Designing a minibinder for ribose 5-phosphate isomerase B

The binder covers a patch of helices and loops on ribose 5-phosphate isomerase B from Chloroflexota, where nonpolar side chains lie among charged residues and exposed backbone groups. All structures and binding effects described here are computed, not measured.

Target sequence: MIVAIGNDPPGFEHKLHLVEMLKAKGFEIVDLGCHSTEPADYPDYAKLVGDGVASGQYDRGILICGTGQGMNIAANKINKVRAALCFDVLPAIMSRDHNDSNVLCMGAWTITKEHAERVSLSWLGGRFSGGVHSKRLDKITSLENEN

Starting binder, with 94 residues and three helices: DDDRGRPFRDRTPEEREELLAKYKRFLELQDKTMSESIREVYKKNFGDNPKMKAAAEALVAVAKEDAKRYEKAFREAPDEFDNMDVDKNIEILQ

Predicted starting complex, target first:
Amino acid sequence: MIVAIGNDPPGFEHKLHLVEMLKAKGFEIVDLGCHSTEPADYPDYAKLVGDGVASGQYDRGILICGTGQGMNIAANKINKVRAALCFDVLPAIMSRDHNDSNVLCMGAWTITKEHAERVSLSWLGGRFSGGVHSKRLDKITSLENEN
Amino acid sequence: DDDRGRPFRDRTPEEREELLAKYKRFLELQDKTMSESIREVYKKNFGDNPKMKAAAEALVAVAKEDAKRYEKAFREAPDEFDNMDVDKNIEILQ
């Protein structure tokens, strides 16, 4: 499983922690930046991660900014991306299970890097249930086609 | 080890109660770890500001109420959670 991670400056330390810990758990990690705390614009990194997930270059994406809101908004503008903004483990599990999310968004100001690790591991271990949830996702996909 | 995907309705009454007890344990651990996270990030971001300390405790209280709502959801609609690996997620939270 190939996991791309993107961040803006507020998310930098959380990204470093996740890259280290997820590699230690055996994931193949692609760190797409940003790579310092110097000013950078979160939509650029949402685009790098989201385009790669949409094209199948990456199996999953993780995006971190201050609140996670900007990353989530930007990523969901990309067709085929289903970004879920999660502050805790159960919502992250259910976003995979019911909603087939392929990008996880988190806020560095709202959860610790240790909790972001818990959320990320639970999210990456999740599976899509299919069934009625597939029918609902087809309706979401239809919204993309109307644009 | 992997009970993920076994339907709740196919379990015995004893297995159902065991699974519901695991969901309760999971929610207790999630509440504990989320409460710790809320308090730590608020202290890091705002120091000893009394209004922000009160805001952090308000969020901790909301997380506890959410746990009660999720426990009710597990009991009332357990099939919605059939694909969840509760044992693995308890392990992650410990």

Each trial alters the current lead, the best design so far, and is judged against it. Only improvements are carried forward.

Problem: What does Tyr70Asp do in the binder's second helix?

Solution: It gives a better predicted binder, which becomes the current lead. Both side chains rest against target Leu90, while binder Glu80 stops packing against target His98. These contacts do not explain the gain.

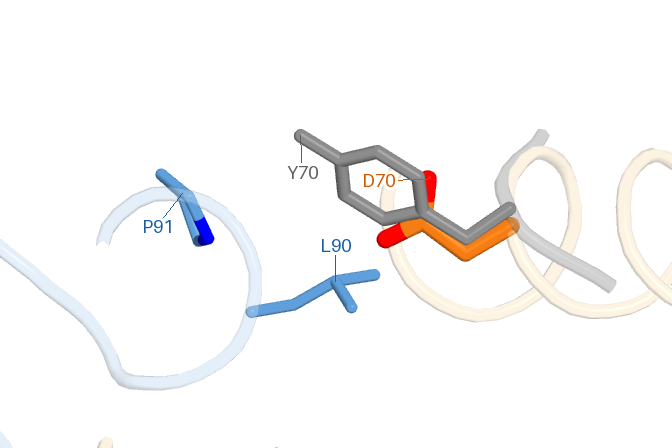
Tyr70Asp is shown with the old side chain gray, the new one orange, and target Leu90 and Pro91 blue. In every panel, a dashed line is a polar contact in that particular model; the text counts only contacts that most of the models share.

Problem: How does Glu40Asp fare in the first helix?

Solution: It is predicted to be harmless but no help, and is not kept. Glutamate lies against target Thr112, near the like charge of target Glu114. The shorter aspartate avoids that charge but only grazes Thr112, so the effects may cancel.

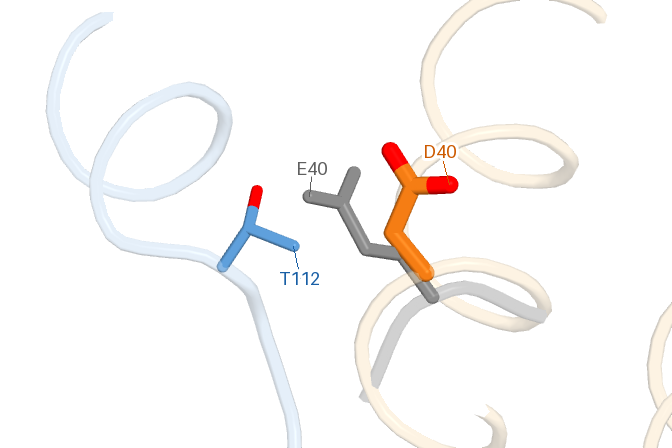
Glu40Asp is shown beside target Thr112.

Problem: What follows from Leu59Arg in the second helix?

Solution: The substitution is predicted to be helpful and joins the current lead. Leucine has no lasting contact with the target, whereas the longer arginine lies against target Thr110 and hydrogen-bonds to its backbone, probably anchoring that loop. Binder Ser37 also gains a hydrogen bond to target Thr112, and binder Val41 trades contact with Thr112 for target Trp109.

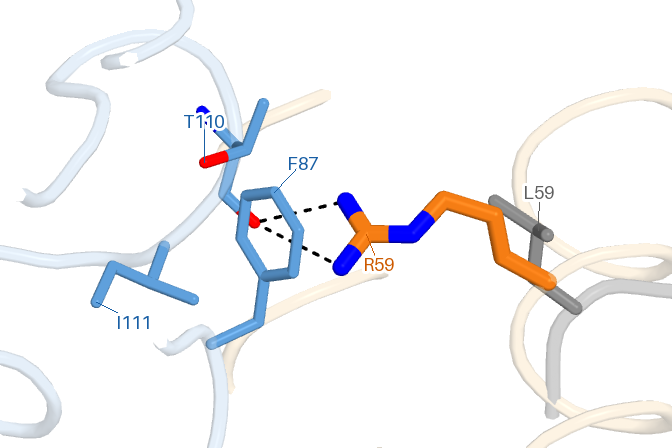
Leu59Arg is shown with target Phe87, Thr110 and Ile111.

Problem: What happens when Ser37Asn in the first helix, Asp70Met in the second and Met84Trp in a loop come together?

Solution: The result is a much poorer predicted binder. Asn37 adds contact with target Ile111, and Met70 stays on target Leu90. Trp84 spreads from target Ile93 onto Leu90 and Met94 and hydrogen-bonds to target Asp97. However, binder Gln30 loses its bond to the target Val89 backbone, and binder Met34 leaves target Phe87 and Ile111. The added bulk may unseat the first helix, but no single substitution can be blamed.

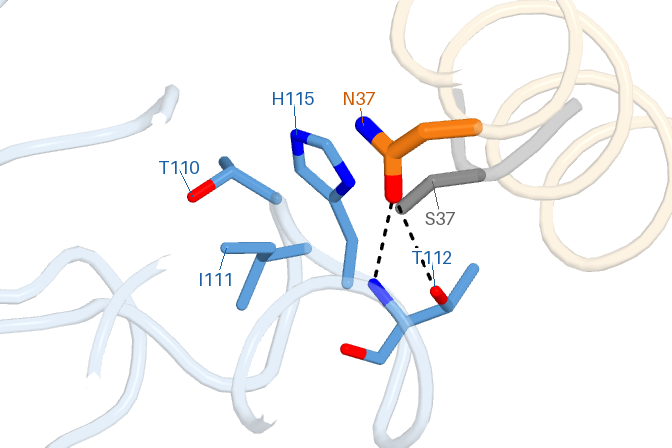
Ser37Asn is shown with target Ile111, Thr112 and His115.

Problem: What about Val41Glu and Asn45Ala in the first helix, with Ile92Met in the third?

Solution: Together they are predicted to be very harmful. In the current lead, Val41 nestles against target Trp109, Thr110 and Ile111, Asn45 skims the same loop, and Ile92 meets target Arg118, Leu121 and Ser122. The variant cannot be placed reliably, so its contacts are unknown. Burying a charge at position 41 is one possible cause.

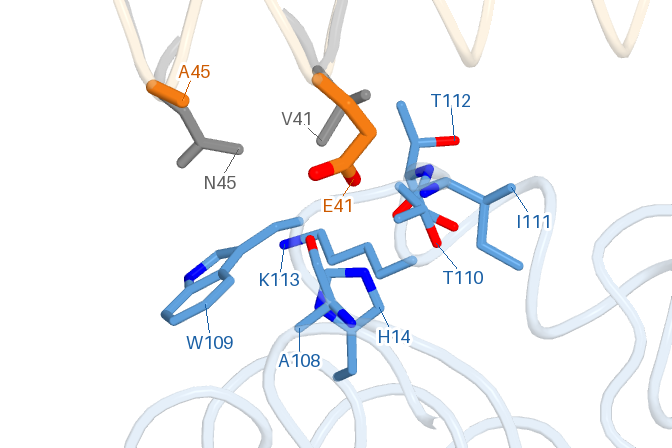
Val41Glu and Asn45Ala are overlaid on the earlier design's pose, near target Trp109, Thr110 and Ile111.

Problem: How does Ser37Gln do on its own in the first helix?

Solution: It makes a poorer predicted binder. Serine hydrogen-bonds to both the backbone and side chain of target Thr112, while glutamine keeps only the backbone bond. Glutamine also reaches target Ile111 as binder Met34 loses it, suggesting that a small polar residue fits here best.

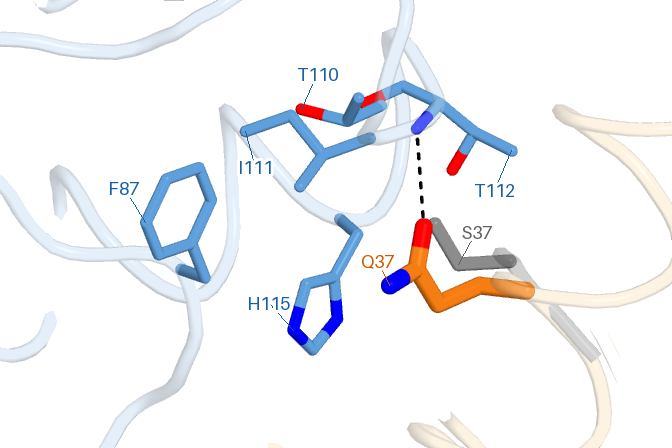
Ser37Gln is shown among target Ile111, Thr112 and His115.

Problem: What is the effect of Phe81Tyr, in the loop after the second helix?

Solution: It is predicted to be neutral, and the current lead stands. Either ring sits against target Met94, so the added hydroxyl seems to matter little, despite some new contacts elsewhere.

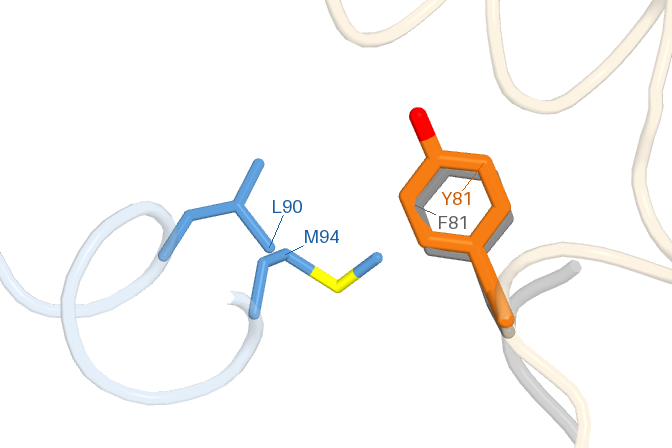
Phe81Tyr is shown with target Leu90 and Met94.

Problem: What comes of Gln30Tyr in the first helix?

Solution: This is a far poorer predicted binder. Glutamine touches target Asp88 and hydrogen-bonds to the backbone of target Val89 and Leu90. Tyrosine touches these residues without making the bonds, and binder Ser37, Arg59 and Phe74 also lose contacts. A bulky ring apparently cannot replace an amide that satisfies exposed backbone.

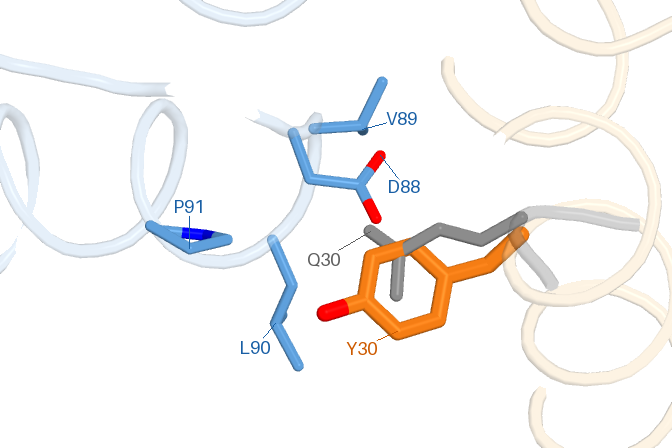
Gln30Tyr is shown beside target Asp88, Val89 and Leu90.

Problem: How does the design respond to Ile92Gln in the third helix?

Solution: The substitution is predicted to be very harmful. Glutamine stays against target Leu121 and hydrogen-bonds to target Ser122, but gives up isoleucine's contact with target Arg118. The new bond probably cannot repay the lost nonpolar packing.

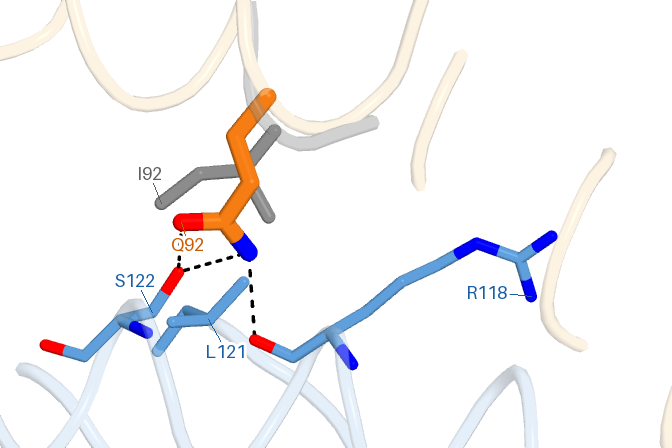
Ile92Gln is shown with target Arg118, Leu121 and Ser122.

Problem: What does the loop substitution Phe81Leu do?

Solution: It yields a poorer predicted binder. Phenylalanine leans on target Met94, whereas leucine only brushes Met94 and nearby Leu90. Since tyrosine is tolerated, the position seems to need the reach and flat face of an aromatic ring.

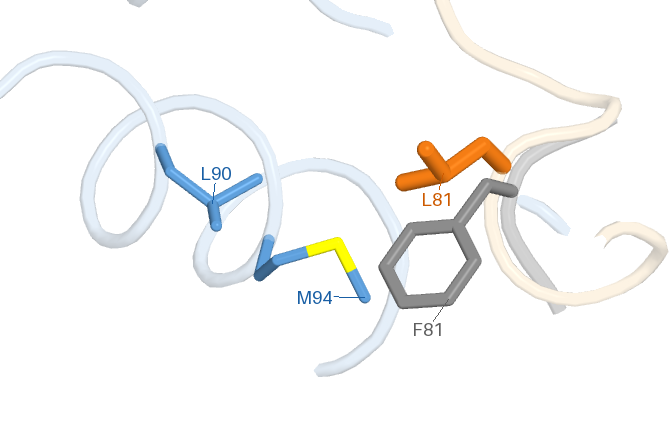
Phe81Leu is shown near target Leu90 and Met94.

Problem: What happens with Gly5Leu in the opening loop, plus Tyr23Arg and Met34Leu in the first helix?

Solution: The combination is predicted to be helpful, and all three enter the current lead. Leu5 reaches target Arg127, where glycine has no stable contact. Position 23 has no steady partner on the target either way. Leu34 keeps methionine's contacts with target Asp88 and His115 but drops Phe87 and Ile111. The new packing on Arg127 may contribute, though the credit cannot be divided.

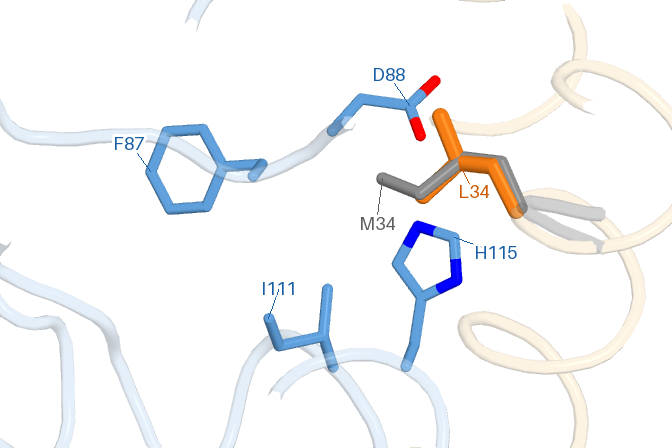
Met34Leu is shown with target Phe87, Asp88, Ile111 and His115.

Problem: How do Leu5Met in the opening loop, Phe74Ile in the second helix and Leu93Tyr in the third fare together?

Solution: They make a much poorer predicted binder. Tyr93 settles against target Arg118, which leucine only grazes, but Met5 hardly reaches target Arg127 and Ile74 loses phenylalanine's contact with target Leu90. These losses may outweigh the gain, though none is tested alone.

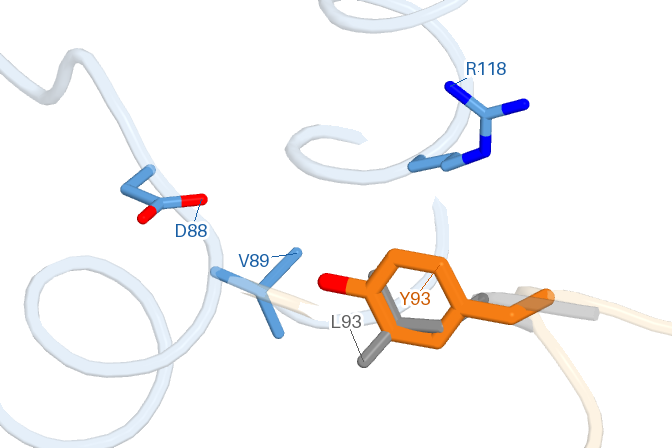
Leu93Tyr is shown with target Asp88, Val89 and Arg118.

Problem: What is the result of Ile92Asp in the third helix?

Solution: It is predicted to be very harmful. Like glutamine, aspartate touches target Leu121 and bonds to target Ser122 but no longer packs against target Arg118. Binder Asn89 also loses its hydrogen bond to Ser122. Even with an arginine nearby, this site appears to prefer a nonpolar side chain to a negative charge.

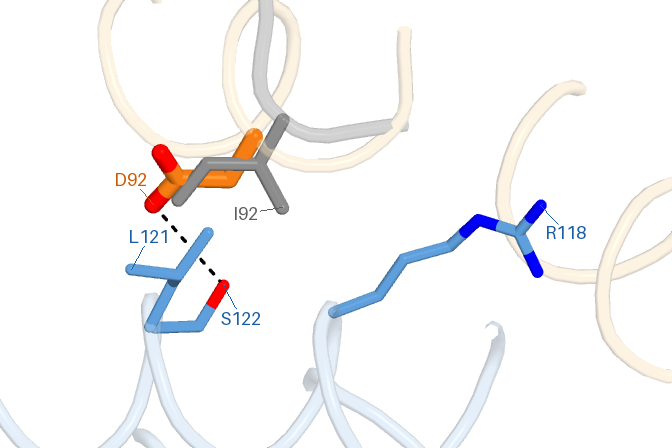
Ile92Asp is shown beside target Arg118, Leu121 and Ser122.

Problem: What does Arg59Asn do in the second helix?

Solution: The variant is a far poorer predicted binder. Asparagine loses both the packing and the backbone hydrogen bond at target Thr110, and a salt bridge from binder Lys44 to target Glu13 disappears. Leucine also fails to engage here, so arginine's length and hydrogen-bonding tip are probably what count.

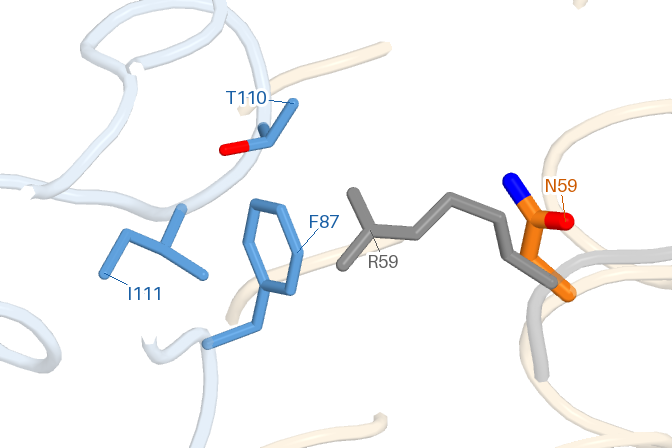
Arg59Asn is shown with target Phe87, Thr110 and Ile111.

Problem: How does Glu80Arg, a charge reversal in a loop, turn out?

Solution: It is predicted to be harmless, but brings no gain and is not kept. A hydrogen bond to target His98 gives way to packing against the same residue, and binder Asn83 gains a bond to target Asp97. The sign of the charge seems unimportant here.

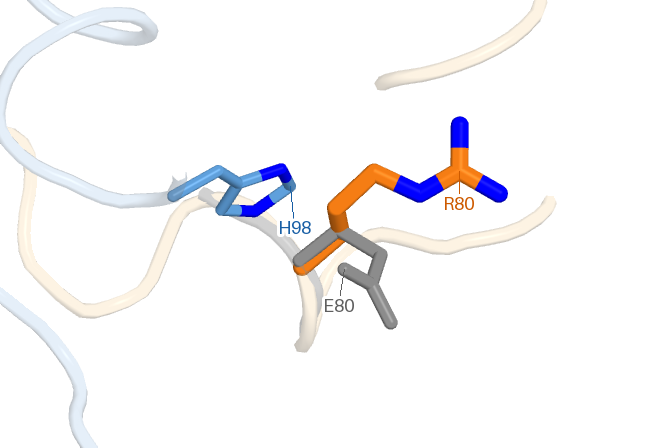
Glu80Arg is shown beside target His98.

Problem: What follows from Ile92Phe in the third helix?

Solution: It gives a poorer predicted binder. The ring keeps contact with target Leu121 and Ser122 but misses Arg118. The setback is smaller than with glutamine or aspartate, suggesting that nonpolar character helps and isoleucine's shape matters too.

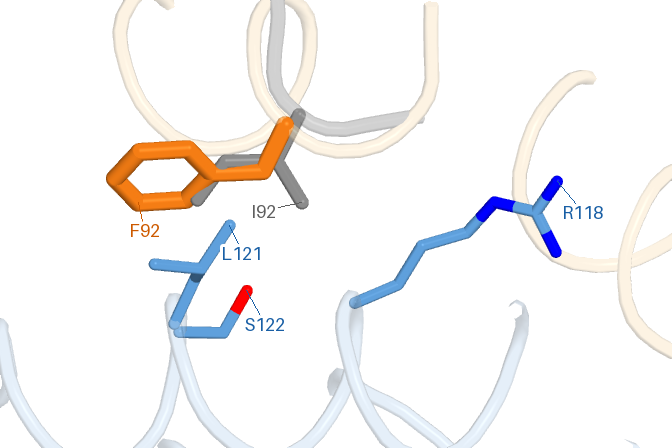
Ile92Phe is shown among target Arg118, Leu121 and Ser122.

Problem: What comes of Leu5Arg in the opening loop, Thr33Asn in the first helix and Asp70Tyr in the second?

Solution: The set is predicted to be very harmful. Arg5 loses leucine's contact with target Arg127, perhaps through charge repulsion. Asn33 still meets target Arg118, and Tyr70 still meets target Leu90, though it reverses an earlier helpful substitution. Binder Gln30 loses its bond to the target Val89 backbone, and binder Lys44 its salt bridge to target Glu13. Each substitution's share is unknown.

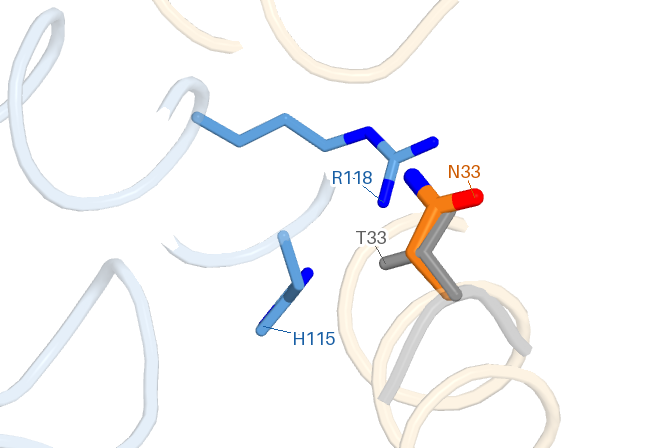
Thr33Asn is shown with target His115 and Arg118.

The best design carries Gly5Leu, Tyr23Arg, Met34Leu, Leu59Arg and Tyr70Asp. It is a far better predicted binder than the start, and its interface is modelled with confidence.

Final sequence: DDDRLRPFRDRTPEEREELLAKRKRFLELQDKTLSESIREVYKKNFGDNPKMKAAAEARVAVAKEDAKRDEKAFREAPDEFDNMDVDKNIEILQ

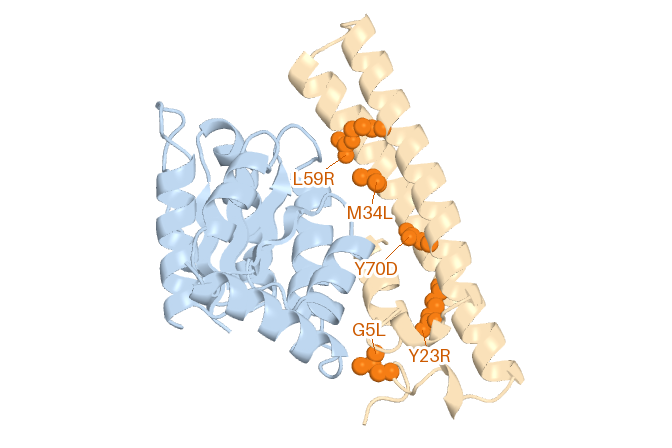
The final complex is shown with the target pale blue, the binder pale orange, and side chains that differ from the start as orange spheres.

Against this target, the predictions favor hydrogen bonds to exposed backbone, supported by well-fitted nonpolar packing. The bonds come from a glutamine at binder position 30 for target Val89 and Leu90, a small serine at 37 for target Thr112, and a long arginine at 59 for target Thr110. For packing, they favor isoleucine at 92 against target Arg118, Leu121 and Ser122, and an aromatic ring at 81 against target Met94. Aspartate is preferred to tyrosine at 70, for reasons the contacts leave open. Binder Leu5, Val41 and Phe74 look worth keeping, though that evidence comes only from combined substitutions, while positions 40 and 80 tolerate the changes tried.

The predictions disfavor polar residues at 92, extra bulk at 30 or 37, and shorter side chains at 59 or 81. They also warn against adding contacts at the expense of existing hydrogen bonds to the target's backbone.